Designing a nanobody against an archaeal Pcc1-like subunit

The starting design is a nanobody that sits across a strand edge and a helical face of its target, the Pcc1-like subunit of the archaeal KEOPS complex.

Target sequence: MLTPKKSEPVSLVLRVKHAKAEALAAAMITEANVTRDGEIVTISENSETFVDMRARWNSVLRGISAADEALNSIQQ

Starting nanobody: EVQLVESGGGVVQPGGSLRLSCAASGFTFGILATYWYRQAAGIERELIASIIDGEPPRYVDSVKGRFTISRDNSENTMYLQMNSLRAEDTGLYYCASFILQPSGRVFIADLYWGQGTLVTVSS

Numbering runs sequentially along each chain, not by an antibody scheme. The binder's CDR3 pairs backbone to backbone with target Ser11, Val13 and Arg15, while CDR1, CDR2 and the framework cover the helix bearing target Trp57, Leu61 and Asp68. All structures here, and all verdicts on binding, come from computation rather than measurement.

What does the first round, F29I+I108E in CDR1 and CDR3, do? Predicted binding stays about the same, so the start remains the working design. Binder Ile29 only grazes target Leu2, where phenylalanine rested. Binder Glu108 gains a salt bridge to target Arg15, but bridges to target Glu8 and Glu69 disappear elsewhere.

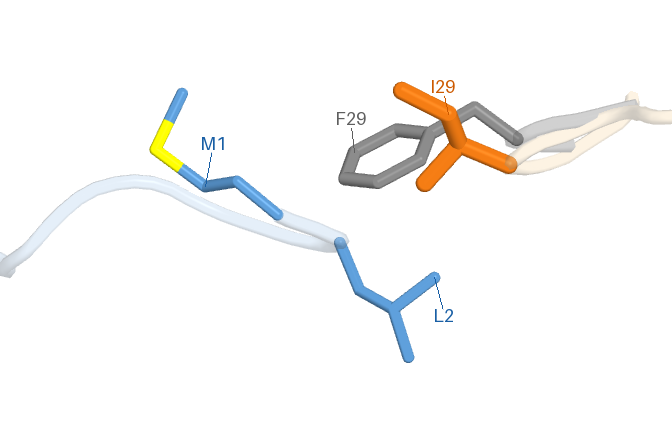
F29I beside target Met1 and Leu2, with the old side chain gray, the new one orange and target residues blue. Throughout, dashed lines are the polar contacts of just the one model drawn; the text goes by what most predictions agree on, which may be fewer bonds.

How does R58K+D110E, which keeps both charges, fare? Predicted affinity hardly moves. In CDR2, the shorter lysine gives up arginine's salt bridge to target Glu69, while in CDR3 glutamate preserves the bridge to target Arg15. The Glu69 pairing appears dispensable, but neither mutation is kept.

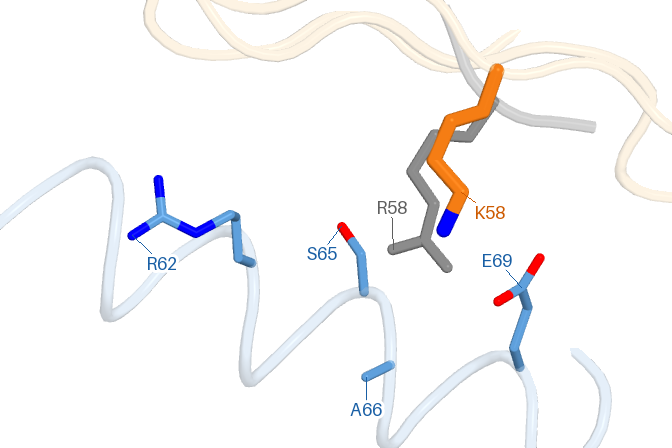
R58K near target Arg62, Ser65 and Glu69.

What about I108E alone? The modelled interaction is essentially unchanged, and the mutation is set aside. The binder's isoleucine only skims target Val13 and Arg15, whereas glutamate forms a salt bridge with Arg15. Binder Ala109 loses its packing against target Leu14, which may offset the gain.

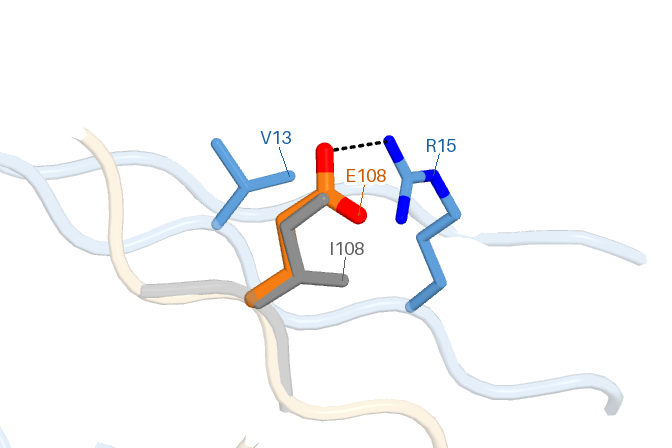
I108E beside target Val13 and Arg15.

What happens when F98L shrinks a CDR3 side chain? Predicted binding holds level, and the working design keeps phenylalanine. The ring touches target Leu14, Val16, Leu61 and Ile64, while leucine retains only Leu61. The contacts do not explain why this costs so little.

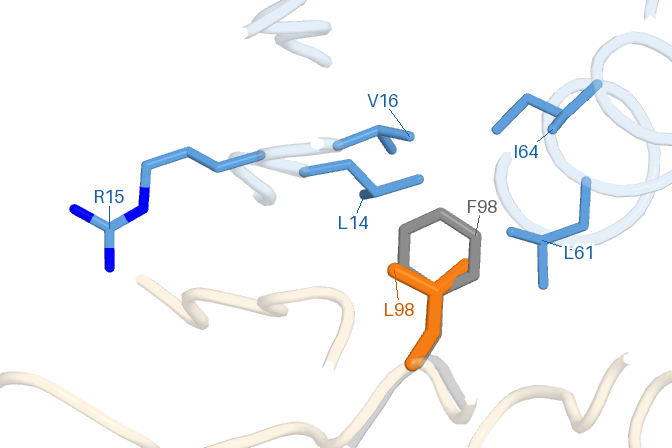
F98L among target Leu14, Val16, Leu61 and Ile64.

What comes of L32I+L111R, in CDR1 and CDR3? The modelled interaction gets stronger, and both mutations enter the working design. Binder Ile32 keeps target Trp57 and adds Leu61. Binder Arg111 trades leucine's backbone bond to target Arg15 and packing on Val16 for a salt bridge to Asp68. Fuller hydrophobic packing, the new charge pair or both could be responsible.

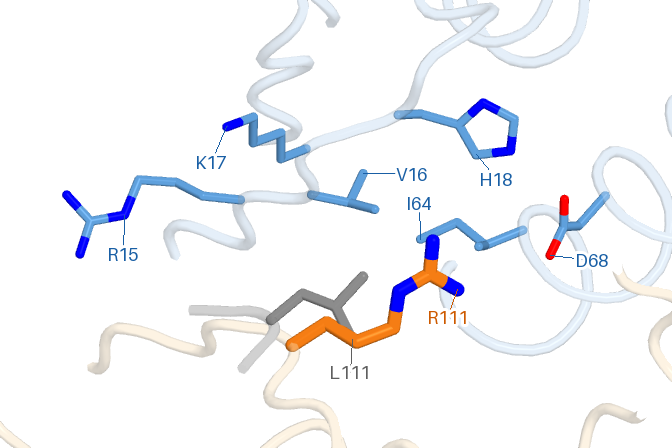
L111R with target Arg15, Val16 and Asp68.

Where does A33V+D110S take this new design? Predicted affinity falls, and the pair is dropped. In CDR1, valine meets target Leu61 just as alanine does. Binder Ser110, small and neutral, cannot maintain aspartate's salt bridge to target Arg15. That loss is a plausible cause, though this round does not isolate it.

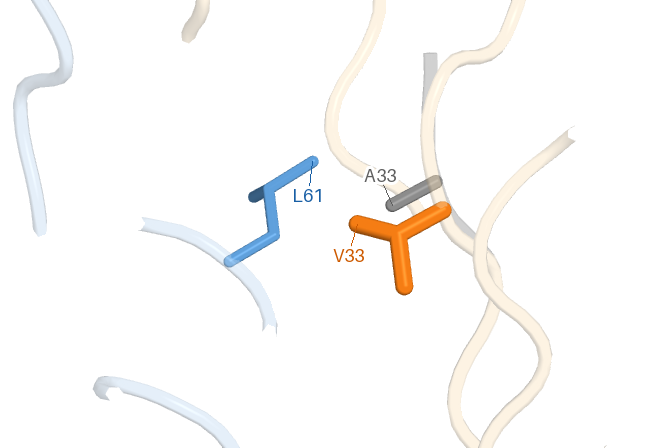
A33V against target Leu61.

What if I32V+F98W makes one side chain smaller and another larger? Predicted binding is weaker, so neither stays. Binder Val32 still touches target Trp57 and Leu61, and binder Trp98 adds target Arg15 to phenylalanine's partners. However, binder Ala33 loses target Leu61, perhaps because the resized side chains disturb the fit around it.

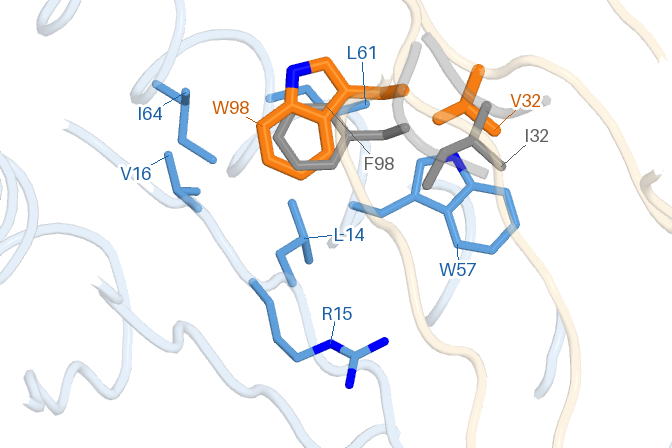
I32V+F98W with target Leu14, Arg15, Trp57 and Leu61.

How does the design respond to S50N+D110W? The modelled interaction weakens, and both are discarded. In CDR2, Asn50 hydrogen-bonds to target Ser65, which serine hardly reached. Binder Trp110 lies against target Arg15 and Ile40 but forfeits the salt bridge, suggesting that the added contacts do not compensate for the charge.

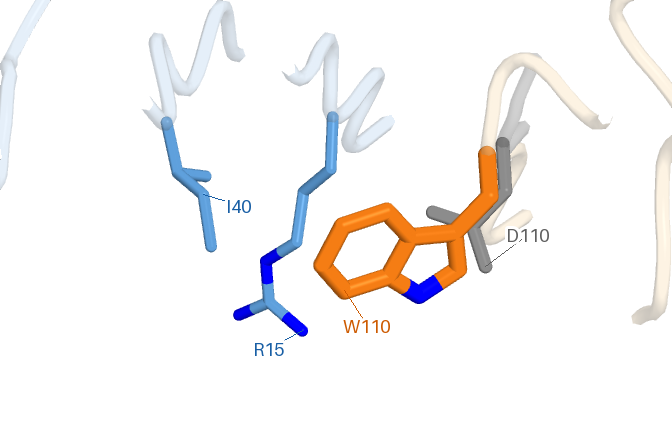
D110W beside target Arg15 and Ile40.

What does A109I+R111W do in CDR3? Predicted affinity is about level, leaving the working design as it is. Binder Ile109 extends alanine's packing from target Leu14 to Leu12 and Trp57. Binder Trp111 exchanges the bridge to target Asp68 for contacts along Arg15, Val16 and Lys17, while CDR2 loses contacts with target Asn58. Gains and losses may cancel.

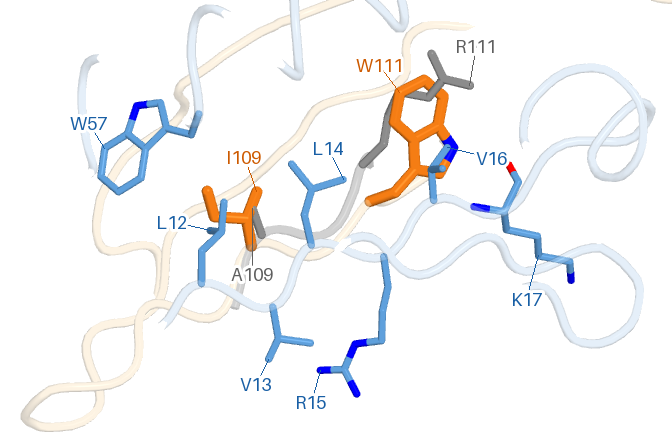
A109I+R111W with target Leu12 through Lys17 and Trp57.

And I32T+D53N, in CDR1 and CDR2? Predicted binding weakens, and the pair is rejected. The more polar binder Thr32 keeps target Trp57 but lets go of Leu61. Binder Asn53 retains the backbone hydrogen bond to target Asn58 but lacks the charge to pair with Arg54. Either loss could matter.

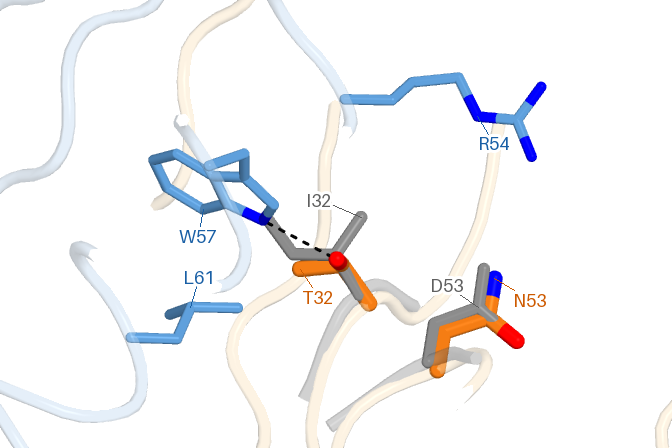
I32T+D53N near target Arg54, Trp57 and Leu61.

What is the effect of P56S in CDR2? Predicted affinity is much the same, and proline stays. Neither residue makes a lasting contact with the target, which probably accounts for the tolerance.

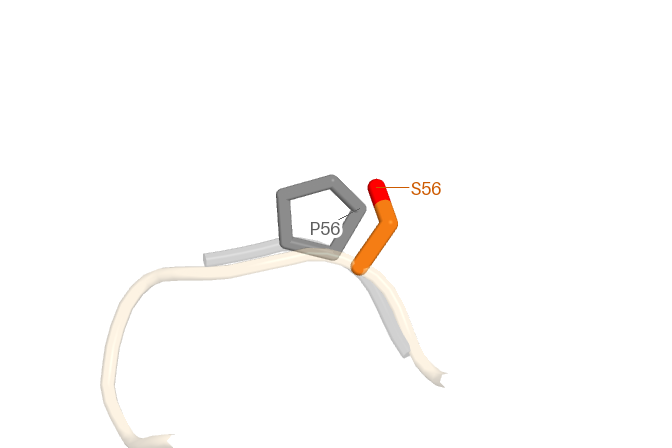
P56S, with no target residue near enough to draw.

How does D110W+R111L turn out? The modelled interaction gets weaker, and neither mutation is adopted. Binder Leu111 recovers its original contacts with target Arg15 and Val16, and binder Trp110 leans on that same arginine. The price is CDR3's salt bridges to target Arg15 and Asp68, which hydrophobic contact apparently cannot replace here.

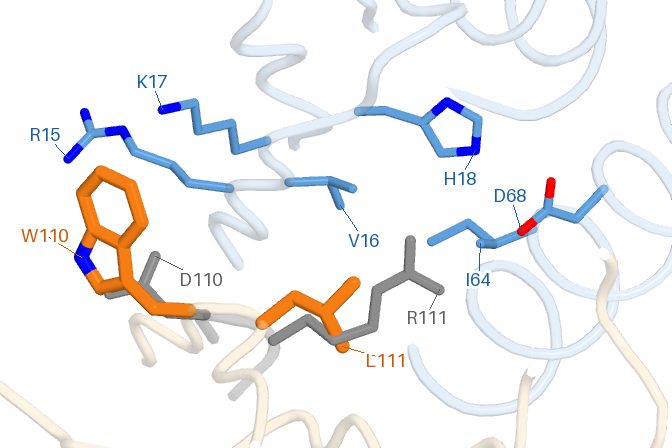
D110W+R111L with target Arg15, Val16 and Asp68.

What does D110Y do by itself? Predicted affinity falls, so aspartate remains. Tyrosine rests against target Arg15 without a salt bridge, and binder Ala109 slips off target Leu14. This round isolates the position: since glutamate is tolerated and every design with a neutral replacement does worse, negative charge seems to be what counts.

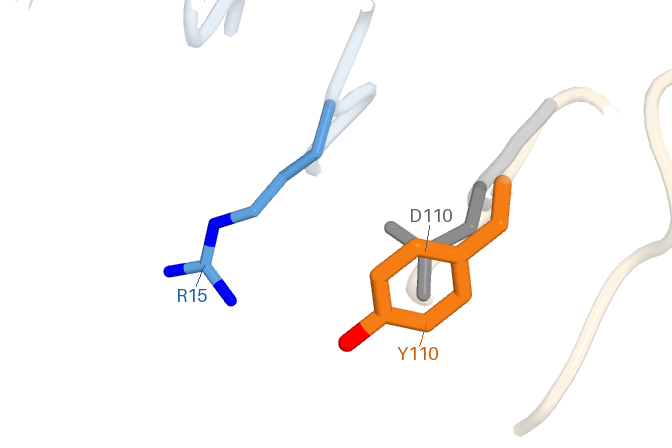
D110Y beside target Arg15.

What about the neighboring mutation A109V? Predicted affinity rises, and valine joins the working design. It preserves alanine's backbone bonds to target Val13 and Arg15 and packs against Leu12 as well as Leu14. Binder Phe107 also gains target Trp57, and binder Arg111 reaches target Val16 and the Lys17 backbone. Valine favors strands and plausibly fills this hydrophobic space well; any similar benefit from isoleucine may have been masked by R111W.

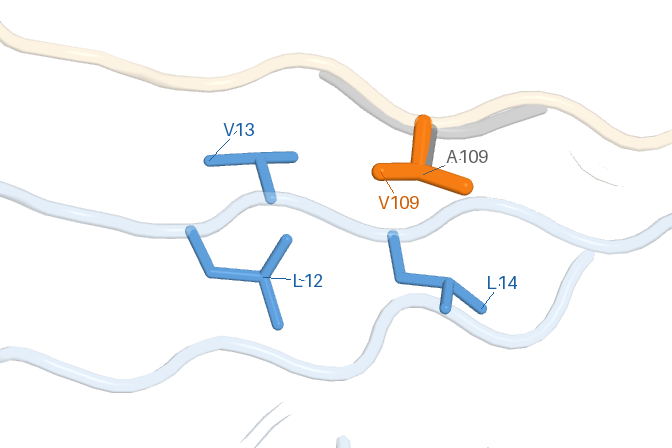
A109V with target Leu12, Val13 and Leu14.

What follows from V106H+I108E, along the same stretch? Predicted binding is stronger, and both are carried forward. Where valine packed on target Ser11 and Val13, histidine hydrogen-bonds to the serine and still touches Val13. Binder Glu108 again pairs with target Arg15. I108E alone was neutral in an earlier background, which points toward histidine or the combination without settling the matter.

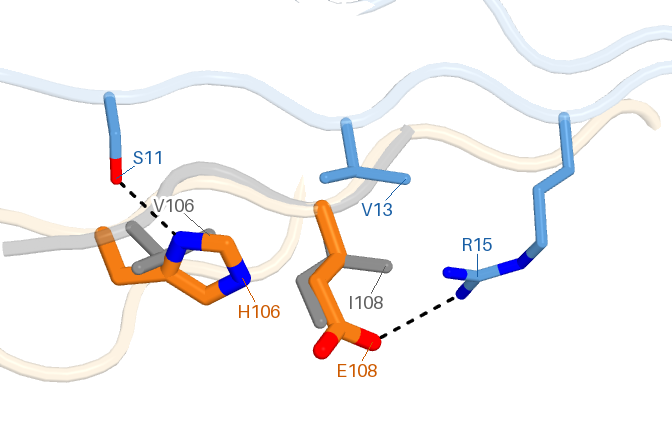
V106H+I108E beside target Ser11, Val13 and Arg15.

What does F98L+R105Q bring to CDR3? The modelled interaction gets far weaker, and the pair is dropped. Binder Arg105 bonds to the backbones of target Glu8, Ser11 and Glu48, whereas glutamine finds no stable partner. The whole nanobody shifts: its Leu98 lies by target Ser65 and Asp68, away from phenylalanine's hydrophobic patch, and CDR1 loses contacts with target Trp57 and Leu61. F98L was tolerated earlier, so losing arginine, alone or together with the ring, is the likelier cause.

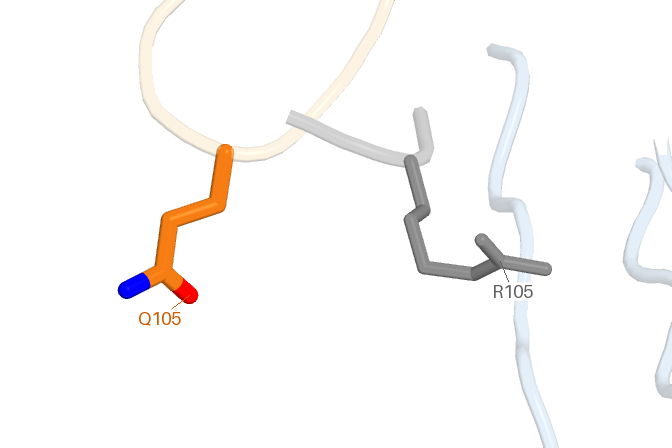
R105Q with the old binder laid onto the new pose and no target residue near enough to draw.

How does Y35N+Q101R, in CDR1 and CDR3, compare? Predicted binding strengthens, and the working design takes both. Binder Asn35 keeps tyrosine's hydrogen bond to target Ser65, giving up its packing there and its bond to the Leu61 backbone. Binder Ser50 now also bonds to target Ser65, although some contacts elsewhere lapse. Neither residue at binder position 101 holds on to the target, so the contacts leave the source of the gain unclear.

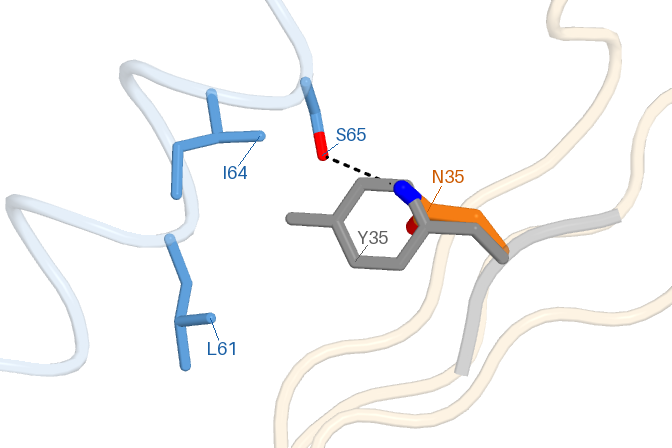
Y35N near target Leu61, Ile64 and Ser65.

What happens with G54K+R105K, in CDR2 and CDR3? Predicted affinity falls, and neither lysine is kept. Binder Lys54, like glycine, scarcely meets target Arg54, though it brings a like charge nearby. Binder Lys105 keeps the backbone pairing with target Ser11 but loses arginine's contacts with Glu8, Val10 and Glu48. Arginine's branched hydrogen-bonding tip may matter beyond its charge, but G54K could share the blame.

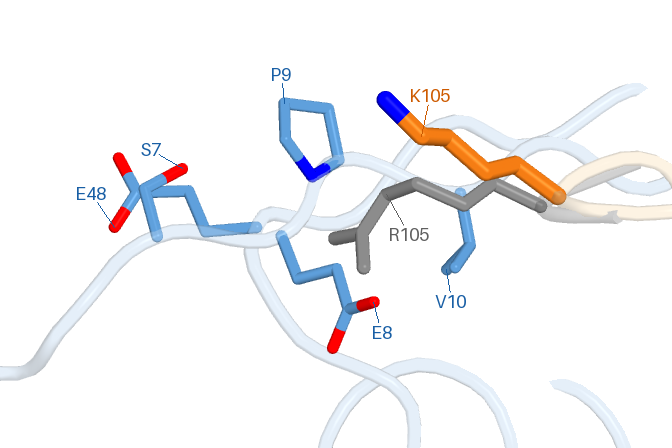
R105K with target Glu8, Val10 and Glu48.

The best design overall carries L32I+Y35N+Q101R+V106H+I108E+A109V+L111R. Its predicted binding is far stronger than the start's, and its interface is modelled with confidence.

Final nanobody: EVQLVESGGGVVQPGGSLRLSCAASGFTFGIIATNWYRQAAGIERELIASIIDGEPPRYVDSVKGRFTISRDNSENTMYLQMNSLRAEDTGLYYCASFILRPSGRHFEVDRYWGQGTLVTVSS

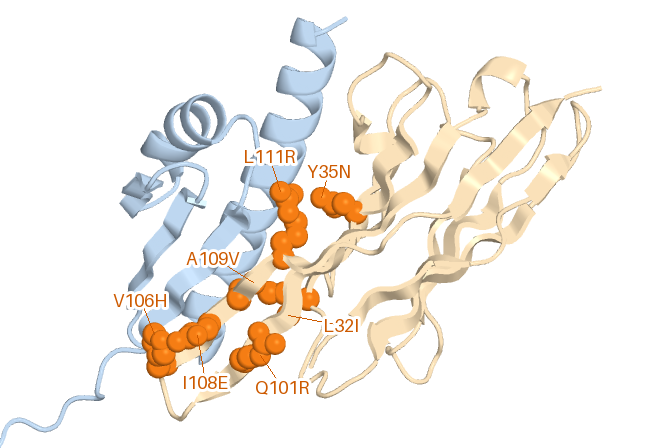
The final complex, with the target pale blue, the binder pale orange and side chains that differ from the start as orange spheres.

So what does this target want? The predictions favor a CDR3 that pairs with the target strand from Ser11 to Arg15. On the binder, that means arginine at 105, a hydrogen-bonding histidine at 106, phenylalanine at 107 and a compact hydrophobic valine at 109. An acid at 110 faces target Arg15, supported by another at 108, while arginine at 111 reaches target Asp68. The evidence is most direct for binder positions 109 and 110.

On the helix, the favored design covers target Trp57, Leu61 and Ile64 with hydrophobic binder residues at 32, 33, 52, 98 and 100. Small polar side chains at binder 35 and 50 meet target Ser65, and acids at binder 53 and 55 meet target Arg54 and Arg62. The predictions argue against removing the charge of binder Asp110 and, less directly, against replacing its Arg105, neutralizing its Asp53 or shrinking its Ile32. Extra aromatic bulk brings no predicted gain in any design that tries it.